The target is a UspA domain-containing protein from Nostocales.

Target sequence: MSSPFSGFENTILTFQVADRTYTINAVGNRSLNYQPLIIKAVLKPTTDTSTVNRYANEIQQFAGADGHATLLEGYLVEPQAYPQGIEFLAEADIEIVVVIGKPETGRFKLLPVVQSPYVVAMGIDAITPIRGIFRRN

Starting minibinder sequence: GFSDEEIFQFLLDVGEIVVKDKGMSEKEFEKIKKEAKKKLKKVKDSSEAKVVIDFLRRLFKKVFNQ

Predicted starting complex, target first:
């Protein structure tokens, strides 16, 4: 069951996922331990104006006062290879493989994605849409 | 079938962005797009859509990864 997106990867996302353990610091406070989860995706800029307007507040907040941020959309490559049901942290470090231009690194904020009726109609869980906001370093 | 046409169009959109950035002729990419769409019209069921996706994958690899 190979992904239709295999060979089209242009994005590497590194999320931090809690591993259900914790570390106690010198003053006795507990903090969760995290492990990196590296995810491959194929993304493109979102150009649909109504979609961009829907997320305009989130884009502005993530970009900051002087920054620019880009709404990206696409699909995970081989999503069945990743743990199911894990809630990702909202932000990831991103290494951009050279498909949407010159290689760029930055921050990626994951946005909720409404499940596509087409994915449900096919009965194939390997097609996993993803959307997020990219801010380069 | 679901997603076959959406996936093809999405991958073509990704390819067009990269082609414009890498300086390939738009006329050359338009020929590739027309060939891919022509192959898609000949495919009547979803199981044959993998052939068109594999065609696009080979073209992307040839163009973008040497």
């Amino acid at each position: 069951m190979s992904s239709p997106f295999s060979g089209f990867e242009n994005t590497i996302l590194t999320f931090q996922v809690a591993d259900r353990t914790y570390t106690i610091n010198a003053v006795g406070n507990r903090s969760l331990n995290y492990q990196p989860l590296i995810i491959k995706a194929v993304l493109k800029p979102t150009t649909d104006t109504s979609t961009v307007n829907r997320y305009a507040n989130e884009i502005q907040q993530f970009a900051g006062a002087d920054g620019h941020a880009t709404l990206l959309e696409g699909y995970l490559v081989e999503p069945q290879a990743y743990p199911q049901g894990i809630e990702f942290l909202a932000e990831a470090d991103i290494e951009i493989v050279v498909v949407i231009g010159k290689p760029e690194t930055g921050r990626f904020k994951l946005l909720p994605v409404v499940q596509s009726p087409y994915v449900v109609a096919m009965g194939i869980d390997a097609i996993t849409p993803i959307r997020g906001i990219f801010r380069r370093n | 079938g679901f997603s076959d046409e959406e996936i093809f169009q999405f991958l073509l959109d990704v390819g067009e962005i990269v082609v414009k950035d890498k300086g390939m002729s738009e006329k050359e990419f338009e020929k590739i797009k027309k060939e891919a769409k022509k192959k898609l019209k000949k495919v009547k069921d979803s199981s044959e859509a993998k052939v068109v996706i594999d065609f696009l994958r080979r073209l992307f690899k040839k163009v973008f990864n040497q």

All structures and binding effects described here are predicted by computation, not measured in a laboratory.

The first mutant changes the binder from V to L at position 18 and from F to W at position 64. V18, in helix 1, rests against target V99, while F64, in helix 3, has no lasting contact. Predicted binding is much weaker, and the starting sequence remains the working design. The mutant has no reliable pose, so its contacts cannot explain the loss.

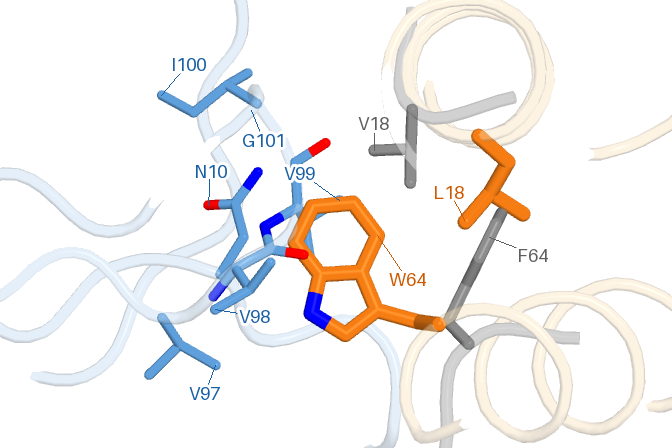
V to L at 18 and F to W at 64, laid onto the earlier pose near target N10 and V97 to G101, with old side chains gray, new ones orange and target residues blue. Here and below, any dashes link polar atoms that lie close in one sampled model; the discussion ignores those that don't recur across predictions.

Next come F to I at position 2 and D to S at position 21. F2, in the binder's opening loop, lies against target Y118 and I127, and D21, in helix 1, grazes target G101 and K102. Computed binding goes up, and both mutations enter the working design. I2 now meets target Y75 and P129, S21 settles against target G101, and binder V18 picks up target V98. The branched isoleucine may suit this nonpolar patch, or the small serine may fit better beside the glycine.

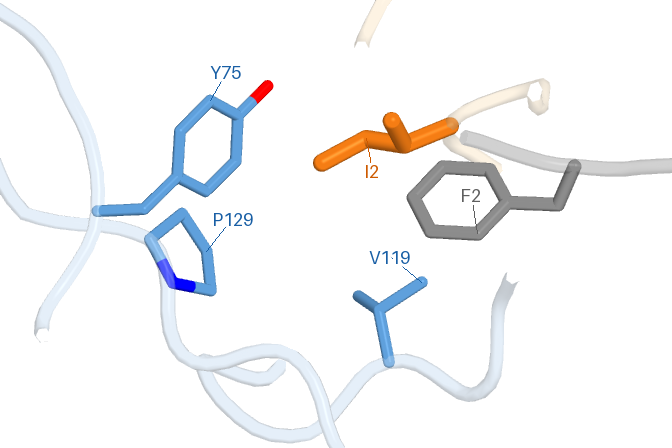
F to I at 2, with the old binder laid onto the new pose, near target Y75, V119 and P129.

In helix 3, L to R at position 56 is paired with R to K at position 57. L56 touches target F8, while R57 lies along target S6, G7 and F8 and hydrogen bonds to the backbone of target P4 and S6. The pair is predicted to be strongly deleterious and is dropped. No dependable pose emerges. Plausibly, a charge is unwelcome beside the target's aromatic ring, or lysine cannot reproduce arginine's spread of hydrogen bonds.

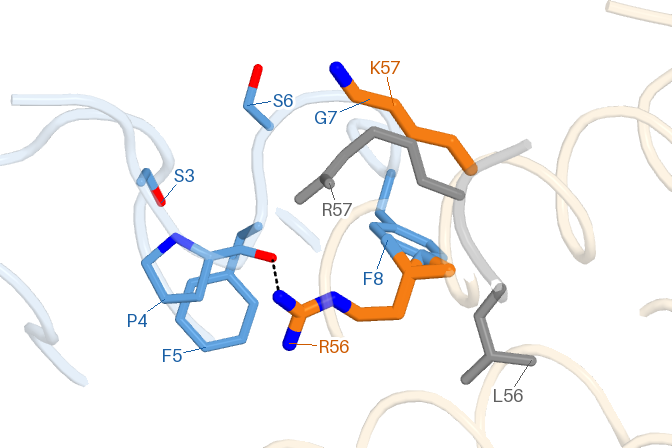
L to R at 56 and R to K at 57, beside target S3 to F8.

Another mutant makes the same change twice, F to Y at positions 10 and 60. Binder F10 nestles among target F5, V42, K44, G74 and Y75, and binder F60 leans on target F8. It is a far poorer predicted binder, with no trustworthy pose, and the working design stands. Tyrosine adds only a hydroxyl, but burying one without a hydrogen bond partner is costly, which could apply at either site.

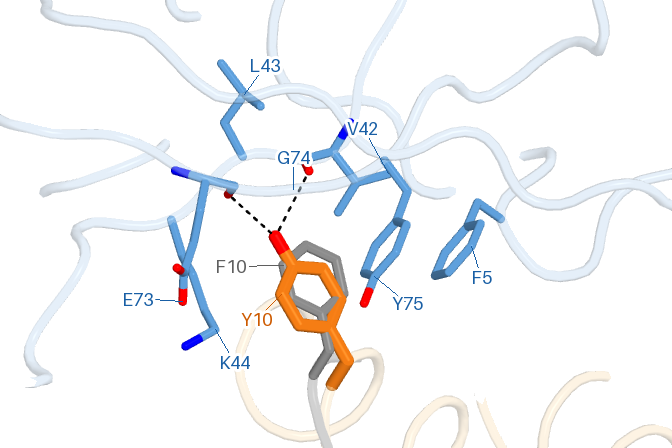
F to Y at 10, among target F5, V42, K44, G74 and Y75.

L to A at position 11 comes with I to L at position 53. In helix 1, L11 contacts target F5 and F8, and in helix 3, I53 contacts target P4 and M122. The mutant comes out far behind in the prediction and is discarded. Its placement is uncertain, but alanine would probably leave a gap against the two target rings, and the altered branching at 53 may add to the loss.

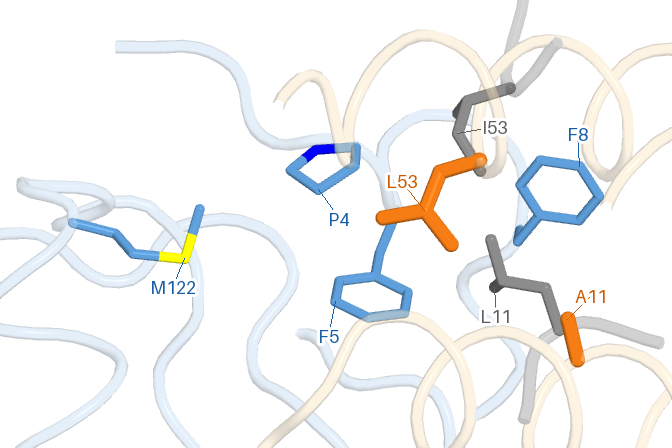
L to A at 11 and I to L at 53, near target P4, F5, F8 and M122.

Helix 1 then receives D to Y at position 4 and G to I at position 15. D4 sits against target M122, and G15 makes no consistent contact. Predicted binding is stronger, so both are carried forward. Y4 keeps the M122 contact and I15 brushes target F8. Binder D13 gains a salt bridge to target K44, while binder R57 loses its hydrogen bond to target P4. An aromatic ring is likely a better neighbor for methionine than a carboxylate is, and replacing glycine may also steady the helix.

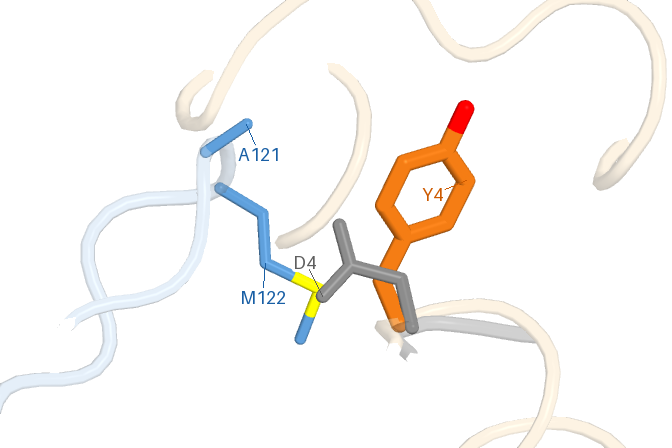
D to Y at 4, beside target A121 and M122.

The next mutations are I to V at position 2 and R to Y at position 57. I2 currently touches target Y75 and Y118, and R57 follows target S6 to F8, hydrogen bonding to the S6 backbone. Computed binding goes down, and neither is kept. V2 retains only Y75, while Y57 covers G7 and F8 without the hydrogen bond. Binder S21 trades target G101 for I100, and binder L56 leaves target F8. Both mutated sites give something up, so either could be responsible.

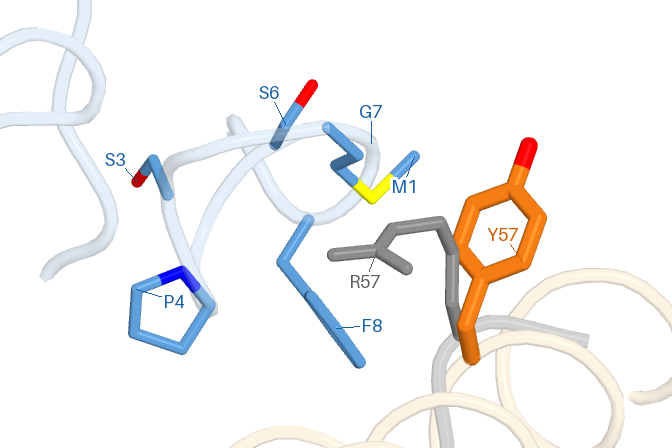
R to Y at 57, near target P4, S6, G7 and F8.

L to Y at position 11 is combined with D to T at position 13. L11 lies against target F5 and F8, and D13 forms the salt bridge with target K44. The prediction puts this mutant far behind the working design, which is retained. No convincing pose is found. Threonine cannot pair with lysine's charge, and tyrosine may be too large and polar for leucine's place.

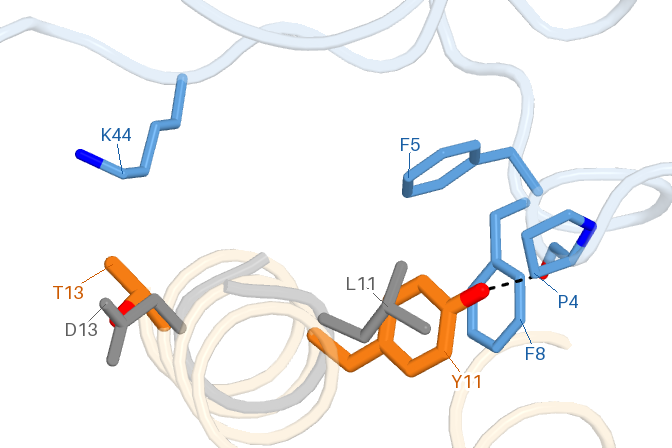
L to Y at 11 and D to T at 13, near target P4, F5, F8 and K44.

Back in helix 3, the mutations are F to G at position 60 and F to M at position 64. F60 rests on target F8, and F64 now reaches target V98. Predicted binding is weaker, and the pair is set aside. G60 hardly meets F8, although M64 and binder I15 move in against it. Binder L56 loses that ring, and binder S21 loses target G101. The new contacts apparently do not replace a phenylalanine, and glycine may loosen the helix.

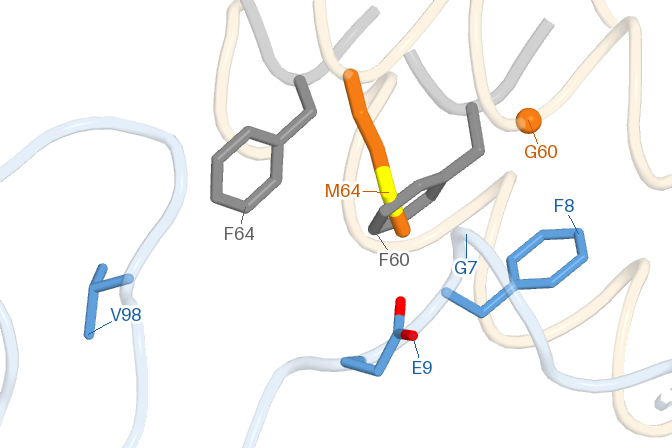
F to G at 60 and F to M at 64, near target G7, F8, E9 and V98.

The following mutant carries L to M at position 11 and F to R at position 60. Both original residues touch target F8, and L11 also touches target F5. Computed binding goes down sharply, leaving the working design unchanged. M11 keeps both partners, and R60 lies on target G7 and F8, hydrogen bonding to the G7 backbone. However, the pose shifts: binder F10 loses target F5 and binder I2 loses target Y75. A new hydrogen bond seems to be poor compensation for disturbed hydrophobic packing.

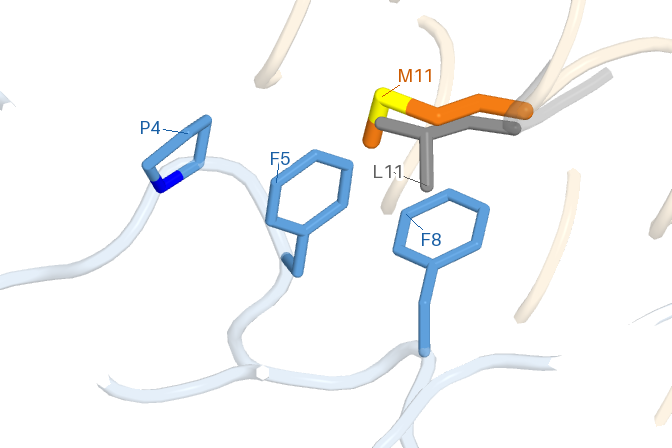
L to M at 11, beside target P4, F5 and F8.

F to V at binder position 8 is tried with S to P at position 46. The old residues, in helices 1 and 3 respectively, both contact target M122. The pair is predicted to be neutral and is not adopted. Neither new residue holds a contact with the target. Binder R57 regains its hydrogen bond to target P4, and binder S21 loses one to target G101. These two M122 contacts appear dispensable.

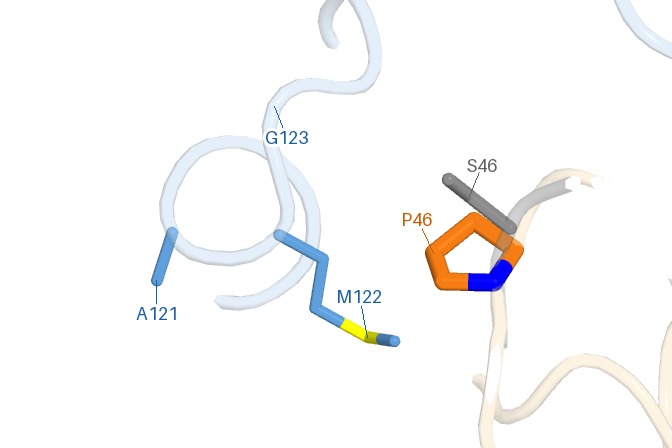
S to P at 46, near target A121, M122 and G123.

Two asparagines follow, I to N at position 17 and D to N at position 45. I17, in helix 1, touches target K44, and D45, in a loop, skims target M122. Predicted binding is about the same, so the working design stays. N17 only brushes target K44 and P45, and N45 has no lasting partner. Binder R57 again picks up target P4 as binder S21 leaves target G101. Both mutated positions probably lie at the rim, where polar side chains can remain in water.

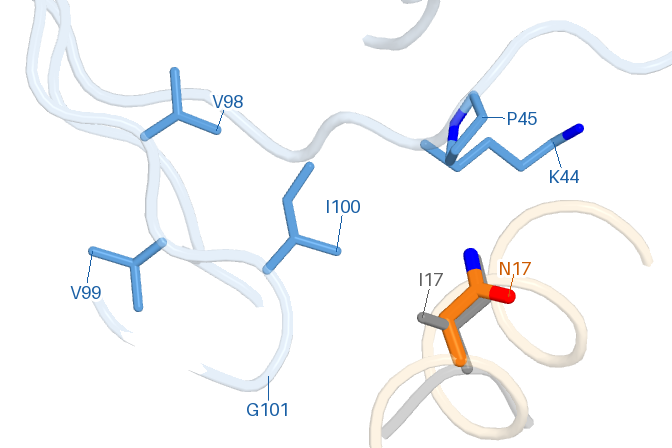
I to N at 17, near target K44, P45 and V98 to G101.

V to L at position 18 returns, this time with V to A at position 43. V18 grazes target V98, and V43, in a loop, has no regular contact. This is a better predicted binder and becomes the working design. Neither new residue steadily touches the target. Elsewhere, binder V14 gains target K44, binder I53 moves from target P4 to F8, and binder R57 recovers its hydrogen bond to target P4, while binder I7 loses target I127. The benefit is probably indirect, perhaps through how the helices sit together.

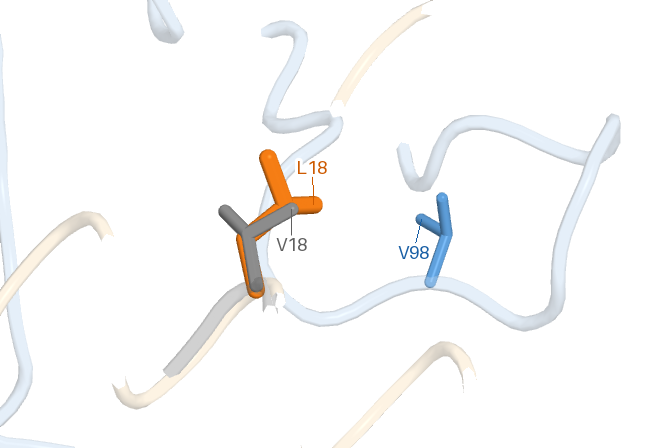
V to L at 18, near target V98.

The next mutant has Y to M at position 4 and L to Y at position 11. Y4 is only lightly in contact with target M122 and G123, while L11 sits against target F5 and F8. The combination is predicted to be strongly deleterious and is rejected. M4 rests on M122, and Y11 keeps both rings and adds a hydrogen bond to the target P4 backbone, but binder I7 loses P4. Since both mutants with Y11 fare badly, crowding at this position is a reasonable suspicion.

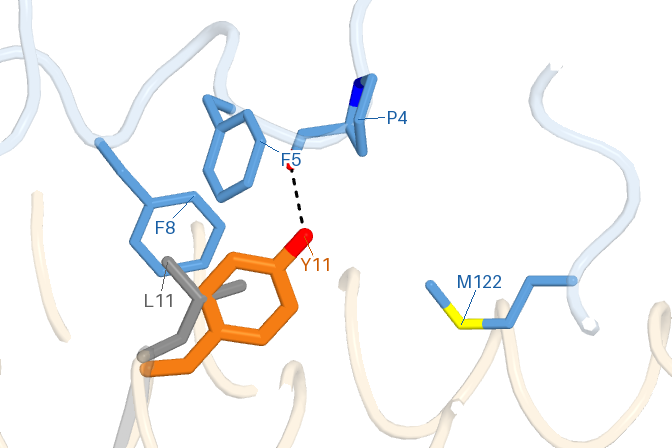
L to Y at 11, near target P4, F5, F8 and M122.

S to Y at position 46 accompanies I to S at position 53. S46 skims target M122 and G123, and I53 presses on target F8. The mutant comes out behind in the prediction and is not kept. Y46 makes fuller contact with M122, whereas S53 scarcely reaches F8. Hydrophobic cover on F8 is likely worth more than extra contact at M122.

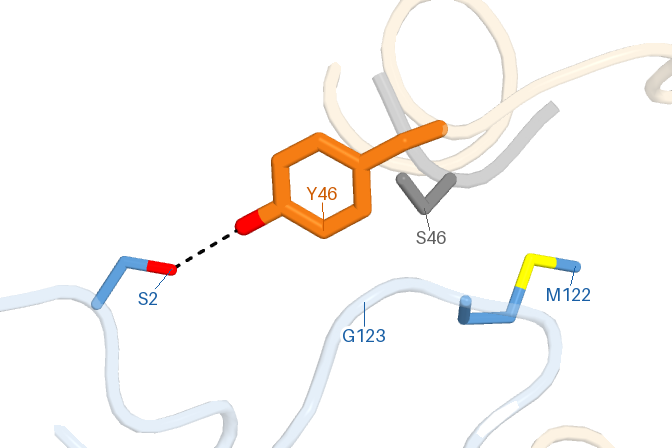
S to Y at 46, near target S2, M122 and G123.

In helix 1, L to Q at position 11 is joined by V to I at position 14. L11 contacts target F5 and F8, and V14 contacts target V42 and K44. Predicted binding is much weaker, and the working design holds. I14 keeps its partners. Q11 hydrogen bonds to the target P4 backbone but loses F5, and binder I53 and L56 both lose F8, although binder I15 gains it. A polar amide may disrupt this hydrophobic cluster, though the extra bulk at 14 could also contribute.

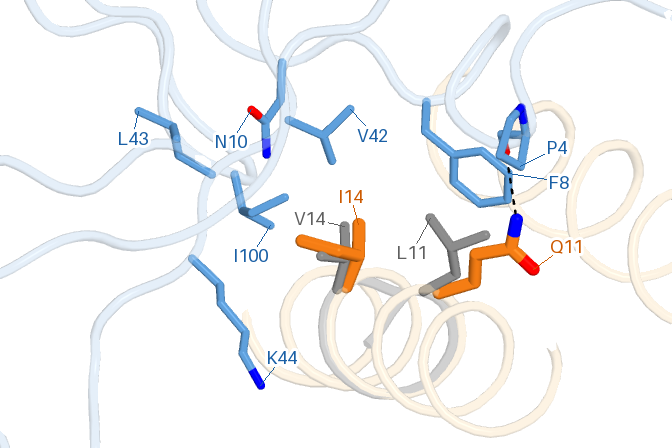
L to Q at 11 and V to I at 14, near target P4, F8, V42 and K44.

Q to E at position 9, in helix 1, is tested with F to W at position 64. Neither old residue has a persistent target contact. Computed binding is essentially unchanged, and neither mutation is taken up. E9 stays clear of the target, and W64 reaches target N10. This mutant contains both L18 and W64, the pair that fared so badly at first, which suggests that their effect depends on the surrounding sequence.

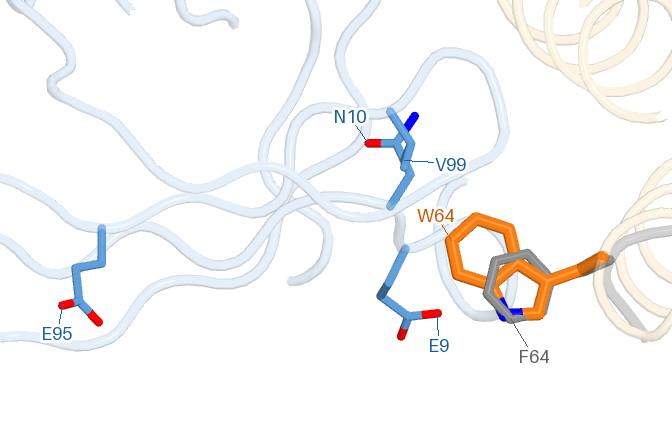
F to W at 64, near target E9, N10, E95 and V99.

F to W at position 64 is then paired with S to P at position 46. F64 has no steady partner, and S46 lightly touches target M122 and G123. The mutant comes out level in the prediction, so the working design is retained. W64 lies against target N10 and V99, P46 holds no contact, and binder I2 exchanges target I127 for Y118. Contacts at these edges seem to matter little.

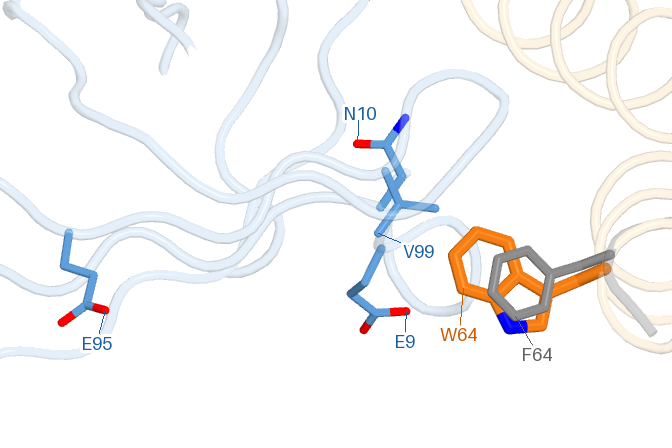
F to W at 64, with target E9, N10, E95 and V99.

I to V at position 2 is combined with K to M at position 22. I2 touches target Y75 and I127, while K22, in helix 1, has no stable contact. The result is a poorer predicted binder and is left out. V2 keeps I127 but loses Y75, and M22 stays off the target. Both mutants with V2 lose a tyrosine contact and fall behind, suggesting that valine is too short here.

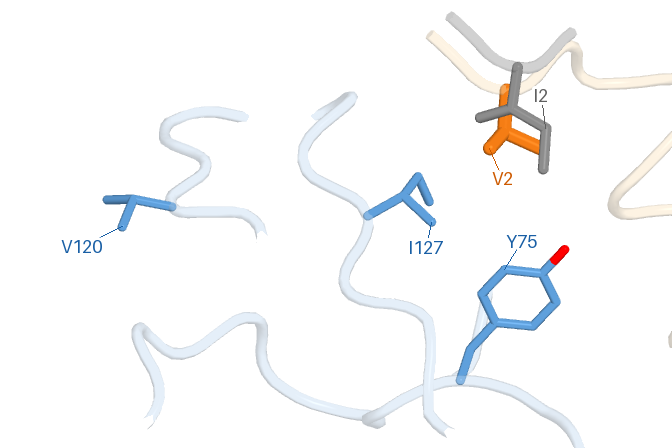
I to V at 2, near target Y75, V120 and I127.

The best design overall is the last working design, and its predicted binding is far stronger than that of the start. It carries F to I at position 2, D to Y at 4, G to I at 15, V to L at 18, D to S at 21 and V to A at 43. These arrived in pairs, so none can be credited alone.

Final sequence: GISYEEIFQFLLDVIEILVKSKGMSEKEFEKIKKEAKKKLKKAKDSSEAKVVIDFLRRLFKKVFNQ

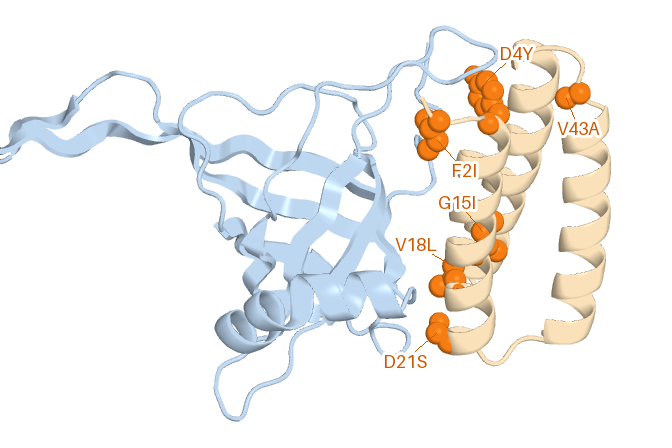
The final complex, with the target pale blue, the binder pale orange and side chains that differ from the start as orange spheres.

For this target, the predictions favor a close hydrophobic fit around F5 and F8 in its N-terminal loop. Binder I7 covers target P4 and F5, binder L11 bridges both rings, and binder I53, L56 and F60 gather around target F8. Leucine is the preferred residue at 11: every mutant with a smaller, larger, more flexible or more polar replacement has much weaker predicted binding, although each also carries a second mutation. Arginine is favored at 57, where it hydrogen bonds to the backbone of the same target loop.

On the target's strands, the predictions favor phenylalanine at binder position 10 against target V42, K44, G74 and Y75, with binder V14 alongside and binder D13 near the charge of target K44. Isoleucine at binder position 2 spans target Y75 and I127. Binder positions 8, 9, 17, 45, 46 and 64 appear more forgiving. The changes to avoid, by these predictions, are shrinking the side chains at 2, 11, 53 or 60 and placing polar or charged groups in the hydrophobic cluster, even when they offer a new hydrogen bond.